# Mutating a nanobody against a Bacillus DUF4825 protein

The target is a DUF4825 domain-containing protein from an unclassified Bacillus.

Target sequence: MKRNTFLITITLLAAFFAYNYFSIEQTTYGDVVSNLLKDNETVIRVEISKTSYNDNAVTSRKTAIISNEDSINRLLKEPVDMELKTHDRNPAIVYWLTFYTDVEEIKGFDIIMDNELALIGKEQYRISGNNKLAETIENLHIDWETH

Starting nanobody, numbered sequentially along the chain: QVQLVESGGGPVEAGGSLRLSCAASGRTSSIAAMAWFRQAPGKEREFLSVLLLDSGFTSIADSVKGRFTMSRDPAKITVYLQMNGLKPEDTAVYYCAAARKSYSASGILVGEYADWGQGTQVTVSS

Predicted structure:
């Protein structure tokens, strides 16, 4: 009886560790973003910047406000299957998006990313494969303001 | 208004370490981000690191990555810059800056901050 309780406990600990290793480490852009938005929230505006560097000095900074529904939907939907793996390293600041919803005057969440790493809301991720969100940004006809 | 006070600068030998502190006071609930910059004589002001208060996100400039680390005191609006492996080219005035909650995507890397400290001198001798 005591041996069976010990084996069950070790088995549950091992299953818990394996579950956390595989489940916590992998997700998608769509799942992460849907969890940051409440059921009744609609994104109505995205403030975006793109930053370029040379020798760690900013050489270009472009900004825009995206409020048309089609462009917002592309930012939310086109990367939906982009695979993300939880990570403990922060991205460089290449793209910075701030999403605003119809419920709050204050921003809903940020995405800060480079080609390989992203902070989405409060969690850090490694992007598997191509950065589909960056591709969407570059394929939008954004009216950039250069600084 | 927000007041920022840097401390911890001074002379140090090459290879040494310093820890800079920046304490914020006043309307600190309005702060969304805090950052470190430096300006060496005859050079443009250089971004070093930023910390976003709501997420704990930090970013550090490649030129000092692996040597400098930014952190905060969880109990108060105070940020630190731990500087290790200091080199003579790190000699500069180091500035703390704070961004208001309306800042999101603009200006953070180029010093468009609402509030600045007066700076603390770091001098690294060879």
């Amino acid at each position: 009886m005591k041996r069976n309780t010990f084996l069950i406990t070790i088995t549950l600990l091992a299953a818990f560790f394996a579950y956390n290793y595989f489940s916590i480490e992998q997700t998608t852009y769509g799942d992460v973003v849907s969890n940051l938005l409440k059921d009744n929230e609609t994104v109505i505006r995205v403030e975006i910047s793109k930053t370029s560097y040379n020798d760690n000095a900013v050489t270009s900074r472009k900004t825009a406000i995206i409020s048309n529904e089609d462009s917002i939907n592309r930012l939310l939907k086109e990367p939906v299957d982009m695979e993300l793996k939880t990570h403990d390293r922060n991205p460089a600041i290449v793209y910075w998006l701030t999403f605003y919803t119809d419920v709050e005057e204050i921003k809903g969440f940020d995405i800060i990313m480079d080609n390989e790493l992203a902070l989405i809301g409060k969690e850090q991720y490694r992007i598997s494969g191509n950065n589909k969100l960056a591709e969407t940004i570059e394929n939008l006809h954004i009216d950039w303001e250069t600084h | 208004q927000v007041q920022l006070v840097e401390s911890g600068g001074g002379p140090v030998e090459a290879g040494g370490s310093l820890r800079l502190s920046c304490a914020a006071s006043g309307r600190t609930s309005s702060i969304a981000a805090m950052a470190w910059f430096r300006q060496a004589p005859g050079k443009e002001r250089e971004f070093l690191s930023v910390l976003l208060l709501d997420s704990g996100f930090t970013s550090i400039a490649d030129s000092v990555k692996g040597r400098f680390t930014m952190s905060r005191d969880p109990a108060k609006i105070t940020v630190y810059l731990q500087m290790n492996g200091l080199k003579p080219e790190d000699t500069a005035v180091y500035y703390c800056a704070a961004a208001r909650k309306s800042y999101s995507a603009s200006g953070i890397l180029v010093g468009e901050y609402a509030d600045w400290g007066q700076g603390t001198q770091v001098t690294v001798s060879s």

The structures here, and every verdict on whether a mutation strengthens, weakens or maintains binding, come from computation rather than measurement.

## A32D and S106P

Q: Binder A32, in CDR1, has no stable contact with the target, and S106, in CDR3, only grazes target R61 and T63. What do A32D and S106P do together?

A: They bring a large predicted gain, and this candidate becomes the parent sequence. Binder D32 forms a salt bridge with target K107, despite lying near the negative target D110, and P106 rests against target W96. The nanobody also shifts: its V50 meets target W96, its K101 meets target I106, and its A105 backbone hydrogen-bonds to target E47. Some contacts lapse, including binder S63 with target N56.

Charge pairing and a rigid proline against an aromatic ring are both plausible benefits, though their contributions cannot be separated.

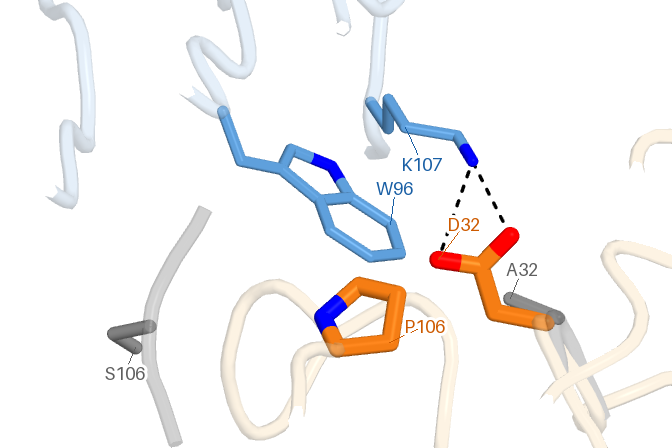
S106P and A32D beside target W96 and K107, with the old binder laid onto the new pose, old side chains in gray, new ones in orange and target residues in blue. Here and below, any dashes link polar atoms that lie close in one sampled model; the description keeps to bonds found in a majority of the models.

## L52S and K101P

Q: Binder L52, in CDR2, lies against target W96, and K101, in CDR3, against target I106. How does the pair L52S and K101P fare?

A: The predicted effect is strongly negative. Neither new residue holds a target contact, and binder V50 and A105 lose target W96 and E47, respectively. Serine is probably too small and polar to cover the tryptophan, while proline may distort CDR3.

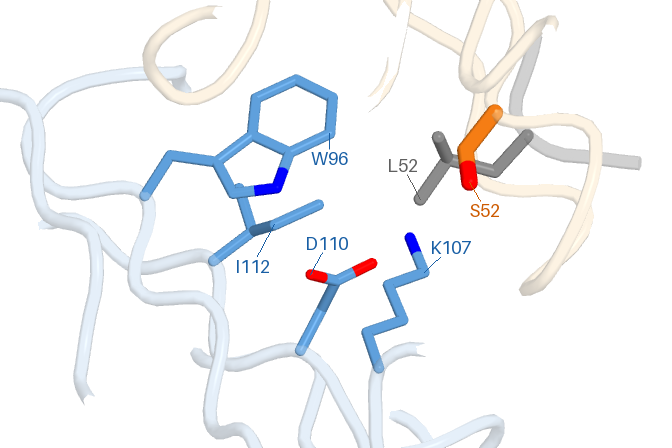
L52S with target W96, K107, D110 and I112.

## F57W and L109N

Q: In CDR2, binder F57 nestles among target N90, P91, I93, I112 and L119. In CDR3, L109 leans on target R61 and H147. What follows from F57W and L109N?

A: A large predicted loss follows. The nanobody cannot be placed reliably, so its new contacts are unknown. Tryptophan may crowd the mostly hydrophobic patch, or asparagine may replace leucine's nonpolar surface poorly.

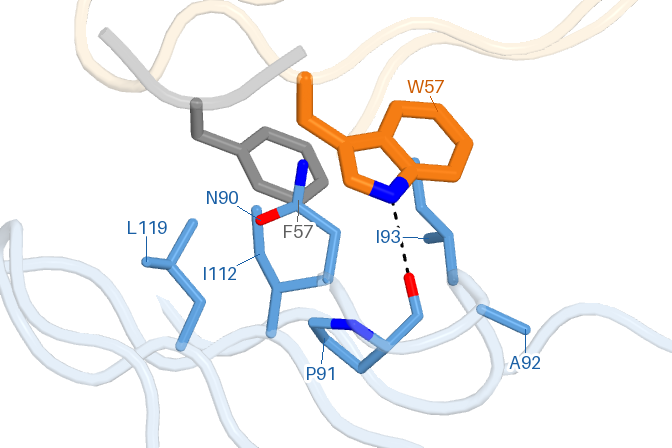
F57W with target N90, P91, I93, I112 and L119.

## D54S and G107L

Q: Binder D54, in CDR2, brushes target K122, and G107, in CDR3, brushes target W96. What happens with D54S and G107L?

A: This candidate is far inferior by the score, and its pose is too uncertain to interpret. Possible costs are removing a negative charge near a lysine and adding bulk where the loop may need glycine's flexibility.

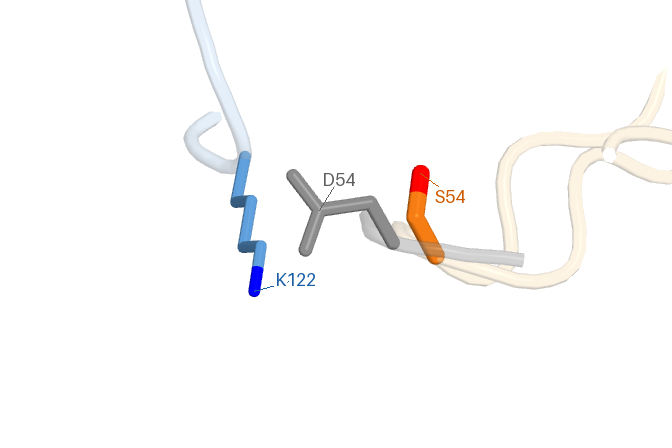
D54S with target K122.

## S55V and L109I

Q: Binder S55, in CDR2, contacts target K122, while L109 contacts target R61 and H147. How does the complex respond to S55V and L109I?

A: The pair is predicted to destabilize it severely, and no dependable pose emerges. Both new side chains branch next to the backbone, which could restrict the loops, but there are no contacts to confirm this.

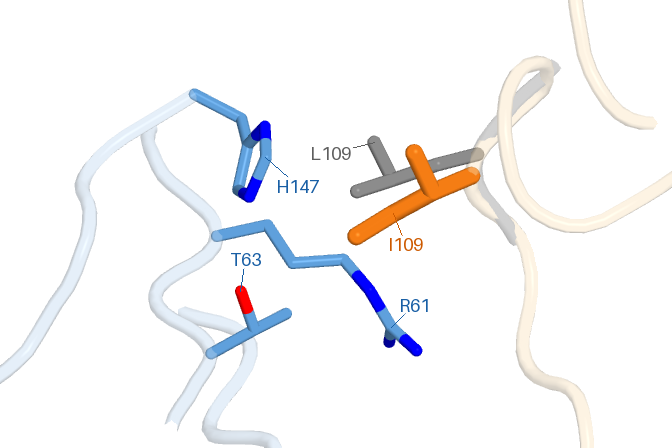
L109I with target R61, T63 and H147, the variant laid onto the earlier design's pose.

## D54N and G107S

Q: Binder D54 and G107 make only glancing contact with target K122 and W96, respectively. What is the effect of D54N and G107S?

A: The predicted loss is large. Binder N54 still skims target K122, and S107 gains a hydrogen bond to target R61, so the contacts do not explain the drop. The missing charge or glycine's lost backbone freedom may matter.

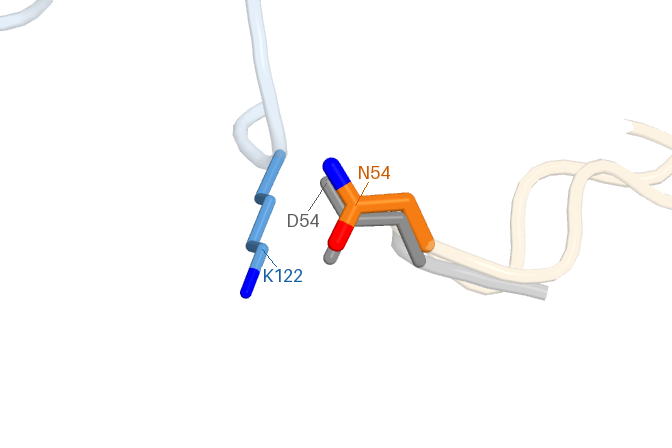
D54N with target K122.

## P106S and E112R

Q: Binder P106 sits against target W96, and E112, also in CDR3, just reaches target T63. What comes of combining the reversion P106S with E112R?

A: The predicted effect is sharply negative. Binder S106 lies against target T63, and R112 only grazes target H147. The pose moves, separating binder V50 from target W96 and binder A105 from target E47. Proline may have held the loop in register, though the charge reversal could also contribute.

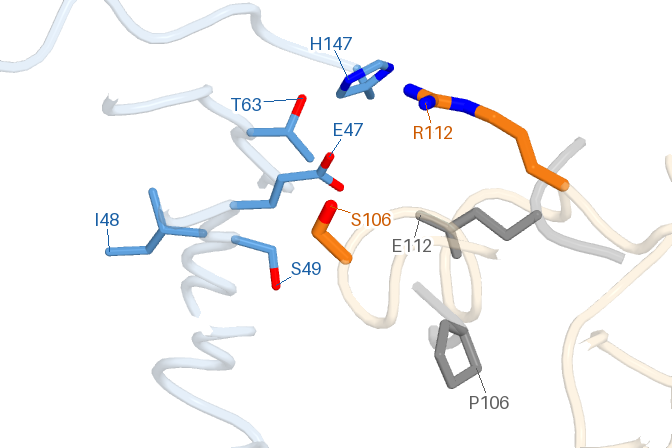
P106S and E112R with target E47, S49, T63 and H147, the old binder laid onto the new pose.

## V50Q and L52F

Q: The binder's CDR2 residues V50 and L52 both press against target W96. Where do V50Q and L52F leave the design?

A: They leave it far inferior by the score, without a trustworthy pose. A polar glutamine and a bulkier phenylalanine may fit around the tryptophan less well than the aliphatic pair they replace.

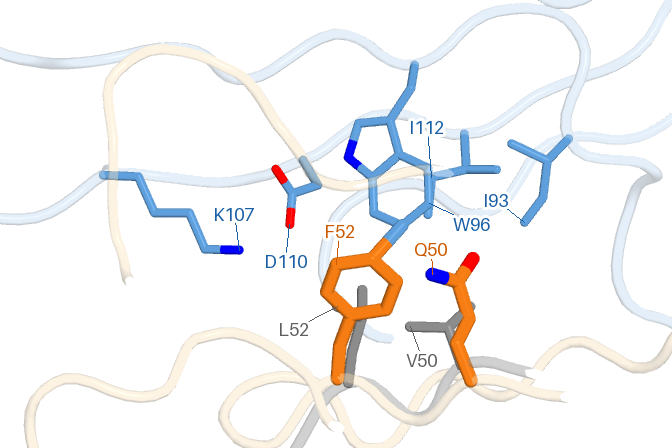
L52F and V50Q with target I93, W96, K107, D110 and I112.

## S59F and P106I

Q: Binder S59, in CDR2, touches target I93, and P106 touches target W96. What do S59F and P106I change?

A: They are predicted to destabilize the complex greatly. Binder F59 keeps target I93, but I106 settles on target T63. As the nanobody shifts, its V50 leaves target W96 and its A105 loses the hydrogen bond to target E47. The resemblance to the P106S candidate suggests that proline's shape matters, although S59F may share the blame.

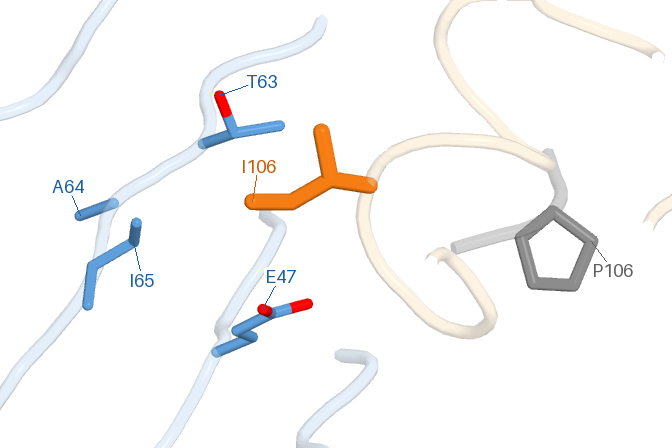
P106I with target E47, T63, A64 and I65, the old binder laid onto the new pose.

## F57R and P106I

Q: Binder F57 covers the patch around target P91, I93, I112 and L119, while P106 meets target W96. How about F57R with P106I?

A: The result is a large predicted loss, with no clear placement of the nanobody. Burying a charged arginine among hydrophobic residues is probably costly, and removing the proline may add to that.

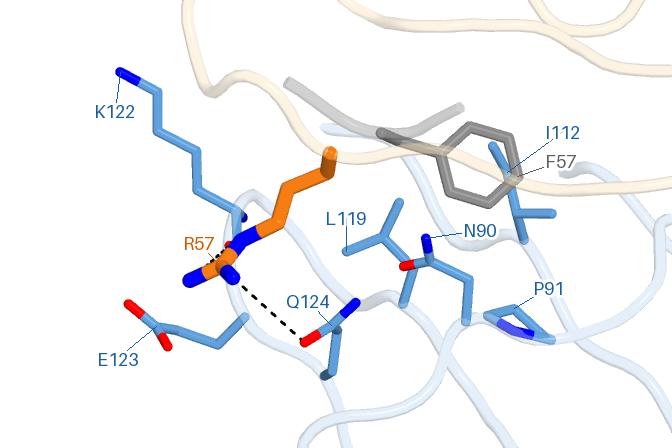
F57R with target N90, P91, I112, L119 and K122.

## D32Q and S55P

Q: Binder D32 forms a salt bridge with target K107 near target D110, and binder S55 lies against target K122. What do D32Q and S55P yield?

A: Their predicted effect is strongly negative, and the pose is unresolved. Neutral glutamine would avoid repulsion from target D110 but cannot form the salt bridge, and proline may bend CDR2 unfavorably.

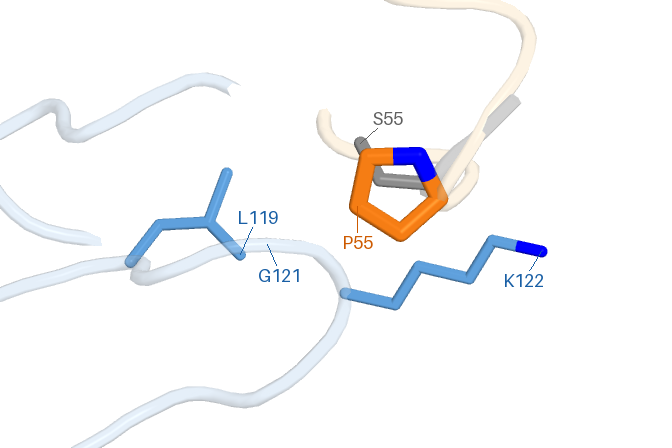
S55P with target L119, G121 and K122, the variant laid onto the earlier design's pose.

## F57I and P106W

Q: Binder F57 spans target N90, P91, I93, I112 and L119, and P106 rests on target W96. How does a candidate with F57I and P106W compare?

A: It is much inferior by the score. Binder I57 keeps most of the patch but misses target L119, while W106 lands on target E47 and T63. The altered pose also breaks the hydrogen bond from the binder's T58 backbone to target N90. Isoleucine may lack the reach for its site, and tryptophan may be too large for proline's place.

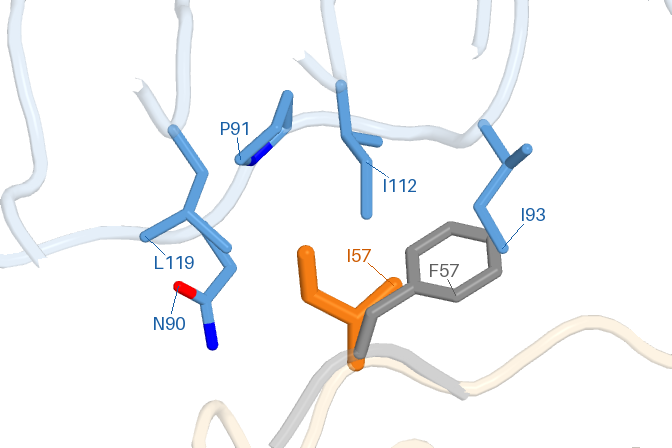
F57I with target N90, P91, I93, I112 and L119, the old binder laid onto the new pose.

## V50I and A105K

Q: Binder V50 contacts target W96. In CDR3, A105 fits against target E47 and T98, with a backbone hydrogen bond to E47. What results from V50I and A105K?

A: A heavy predicted loss results. Binder I50 stays on target W96, while K105 gives up target E47, lies along target S49 and W96, and hydrogen-bonds to target T98. These contacts may not make up for alanine's close fit, though the added bulk at binder position 50 could also hurt.

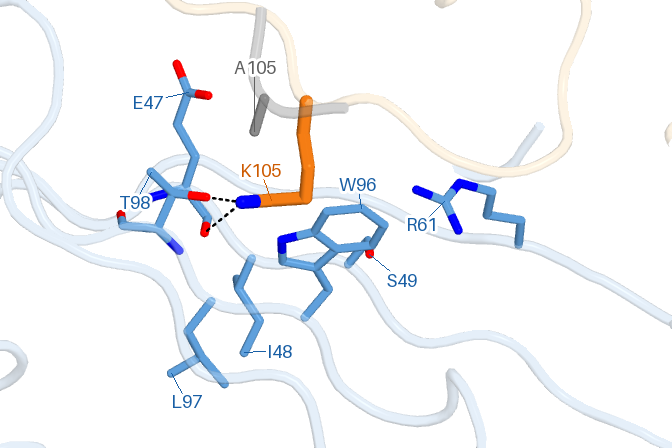
A105K with target E47, S49, W96 and T98.

## G107T and E112W

Q: Binder G107 lightly touches target W96, as binder E112 does target T63. What happens with G107T and E112W?

A: The mutations are predicted to destabilize the complex substantially, leaving no reliable pose to inspect. Both add bulk to CDR3, which may prevent it from adopting the shape it has in the parent sequence.

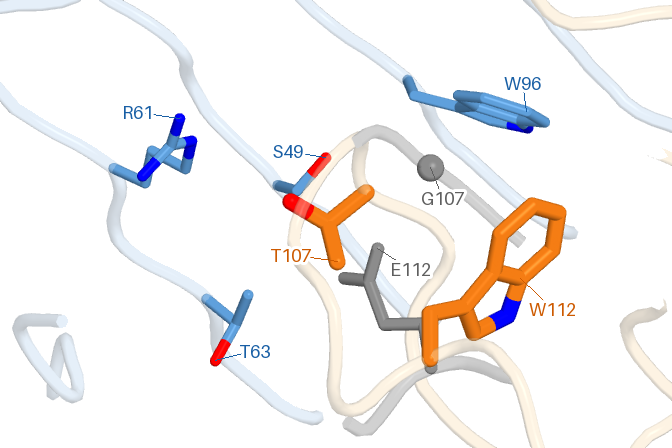
G107T and E112W with target S49, R61, T63 and W96.

## Y103G and V110T

Q: In the parent sequence, neither Y103 nor V110 of CDR3 keeps a persistent contact with the target. What do Y103G and V110T do?

A: The predicted effect is positive, and this candidate becomes the parent sequence. The backbone of binder G103 hydrogen-bonds to target Y100, while binder T110 still has no lasting contact. Glycine may let the loop turn toward the target, but V110T could help indirectly, and neither mutation is tested alone.

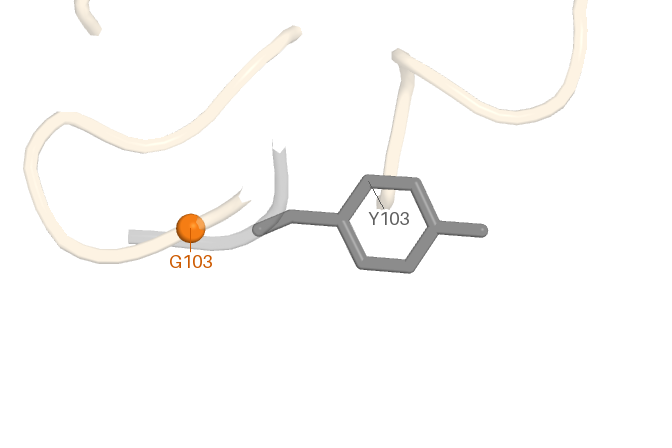
Y103G, with no target residue near enough to be drawn.

## D32E and G107M

Q: Binder D32 pairs with target K107, and G107 skims target W96. How do D32E and G107M fare?

A: They produce a large predicted loss. Binder E32 loses the salt bridge yet stays near the like charge of target D110. Binder M107 reaches target R61, but V50 comes off target W96 and A105 no longer nestles against target E47 and T98. Glutamate may be too long for the charge pair, and methionine may displace CDR3.

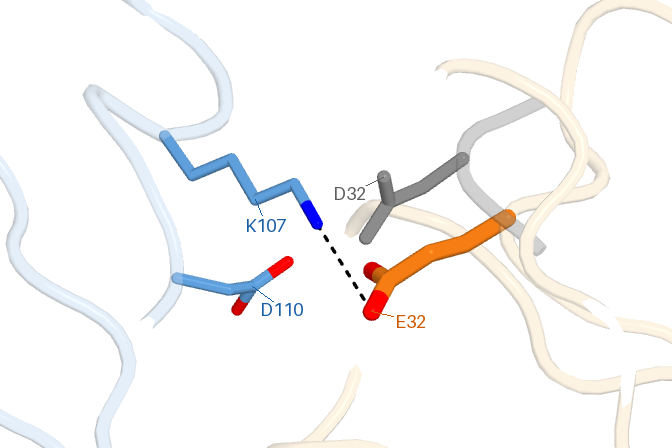
D32E with target K107 and D110.

## D32E and A105L

Q: Binder D32 bridges to target K107, and A105 tucks against target E47 and T98. What is the outcome of D32E with A105L?

A: This candidate is far inferior by the score. Binder E32 hardly reaches target K107. Binder L105 keeps the backbone hydrogen bond to target E47, but its side chain lies on target S49 and W96. In the shifted pose, binder V50 and P106 both lose that tryptophan. Either longer side chain could be upsetting the fit.

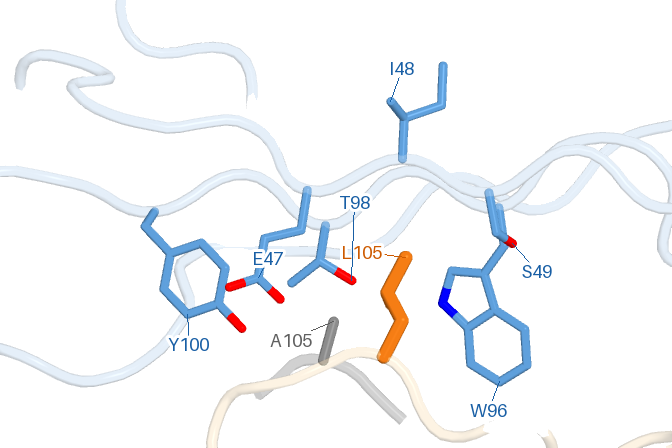
A105L with target E47, S49, W96, T98 and Y100.

## The design with A32D, Y103G, S106P and V110T

The best design overall carries these four mutations and is far superior to the starting nanobody by the score.

Final sequence: QVQLVESGGGPVEAGGSLRLSCAASGRTSSIDAMAWFRQAPGKEREFLSVLLLDSGFTSIADSVKGRFTMSRDPAKITVYLQMNGLKPEDTAVYYCAAARKSGSAPGILTGEYADWGQGTQVTVSS

Its interface is predicted with confidence. In this model, binder D54 also forms a salt bridge with target K122, and the backbones of binder K101 and target K107 share a hydrogen bond.

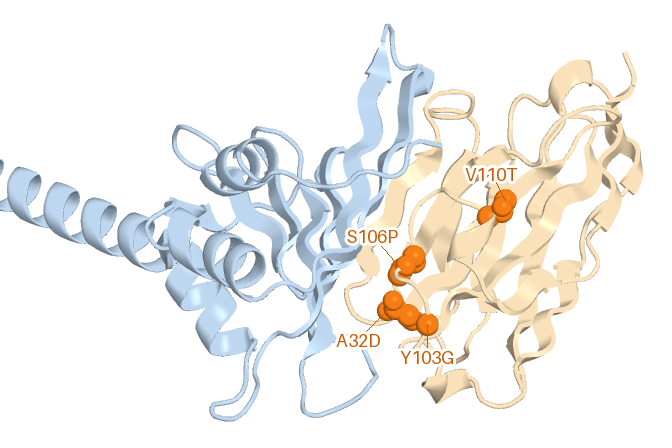
The whole final complex, with the target in pale blue, the binder in pale orange and side chains that differ from the start as orange spheres.

## What this target wants from a binder

The predictions favor snug nonpolar cover for two target sites. Target W96 is met by aliphatic V50 and L52 and rigid P106 on the binder. The patch of target P91, I93, I112 and L119 takes a phenylalanine at binder position 57. Alongside these, binder I108 and L109 lie against target R61.

Around that core, they favor short acidic side chains at binder positions 32 and 54, facing target K107 and K122. They also favor small residues in CDR3: G103 and A105, whose backbones bond to target Y100 and E47, and G107 beside the proline.

Because the mutations come in pairs, advice on single positions is inferred. With that limit, the predictions argue against replacing binder F57 or P106, lengthening or neutralizing D32, enlarging A105 or G107, or putting polar side chains at binder positions 50, 52 and 109.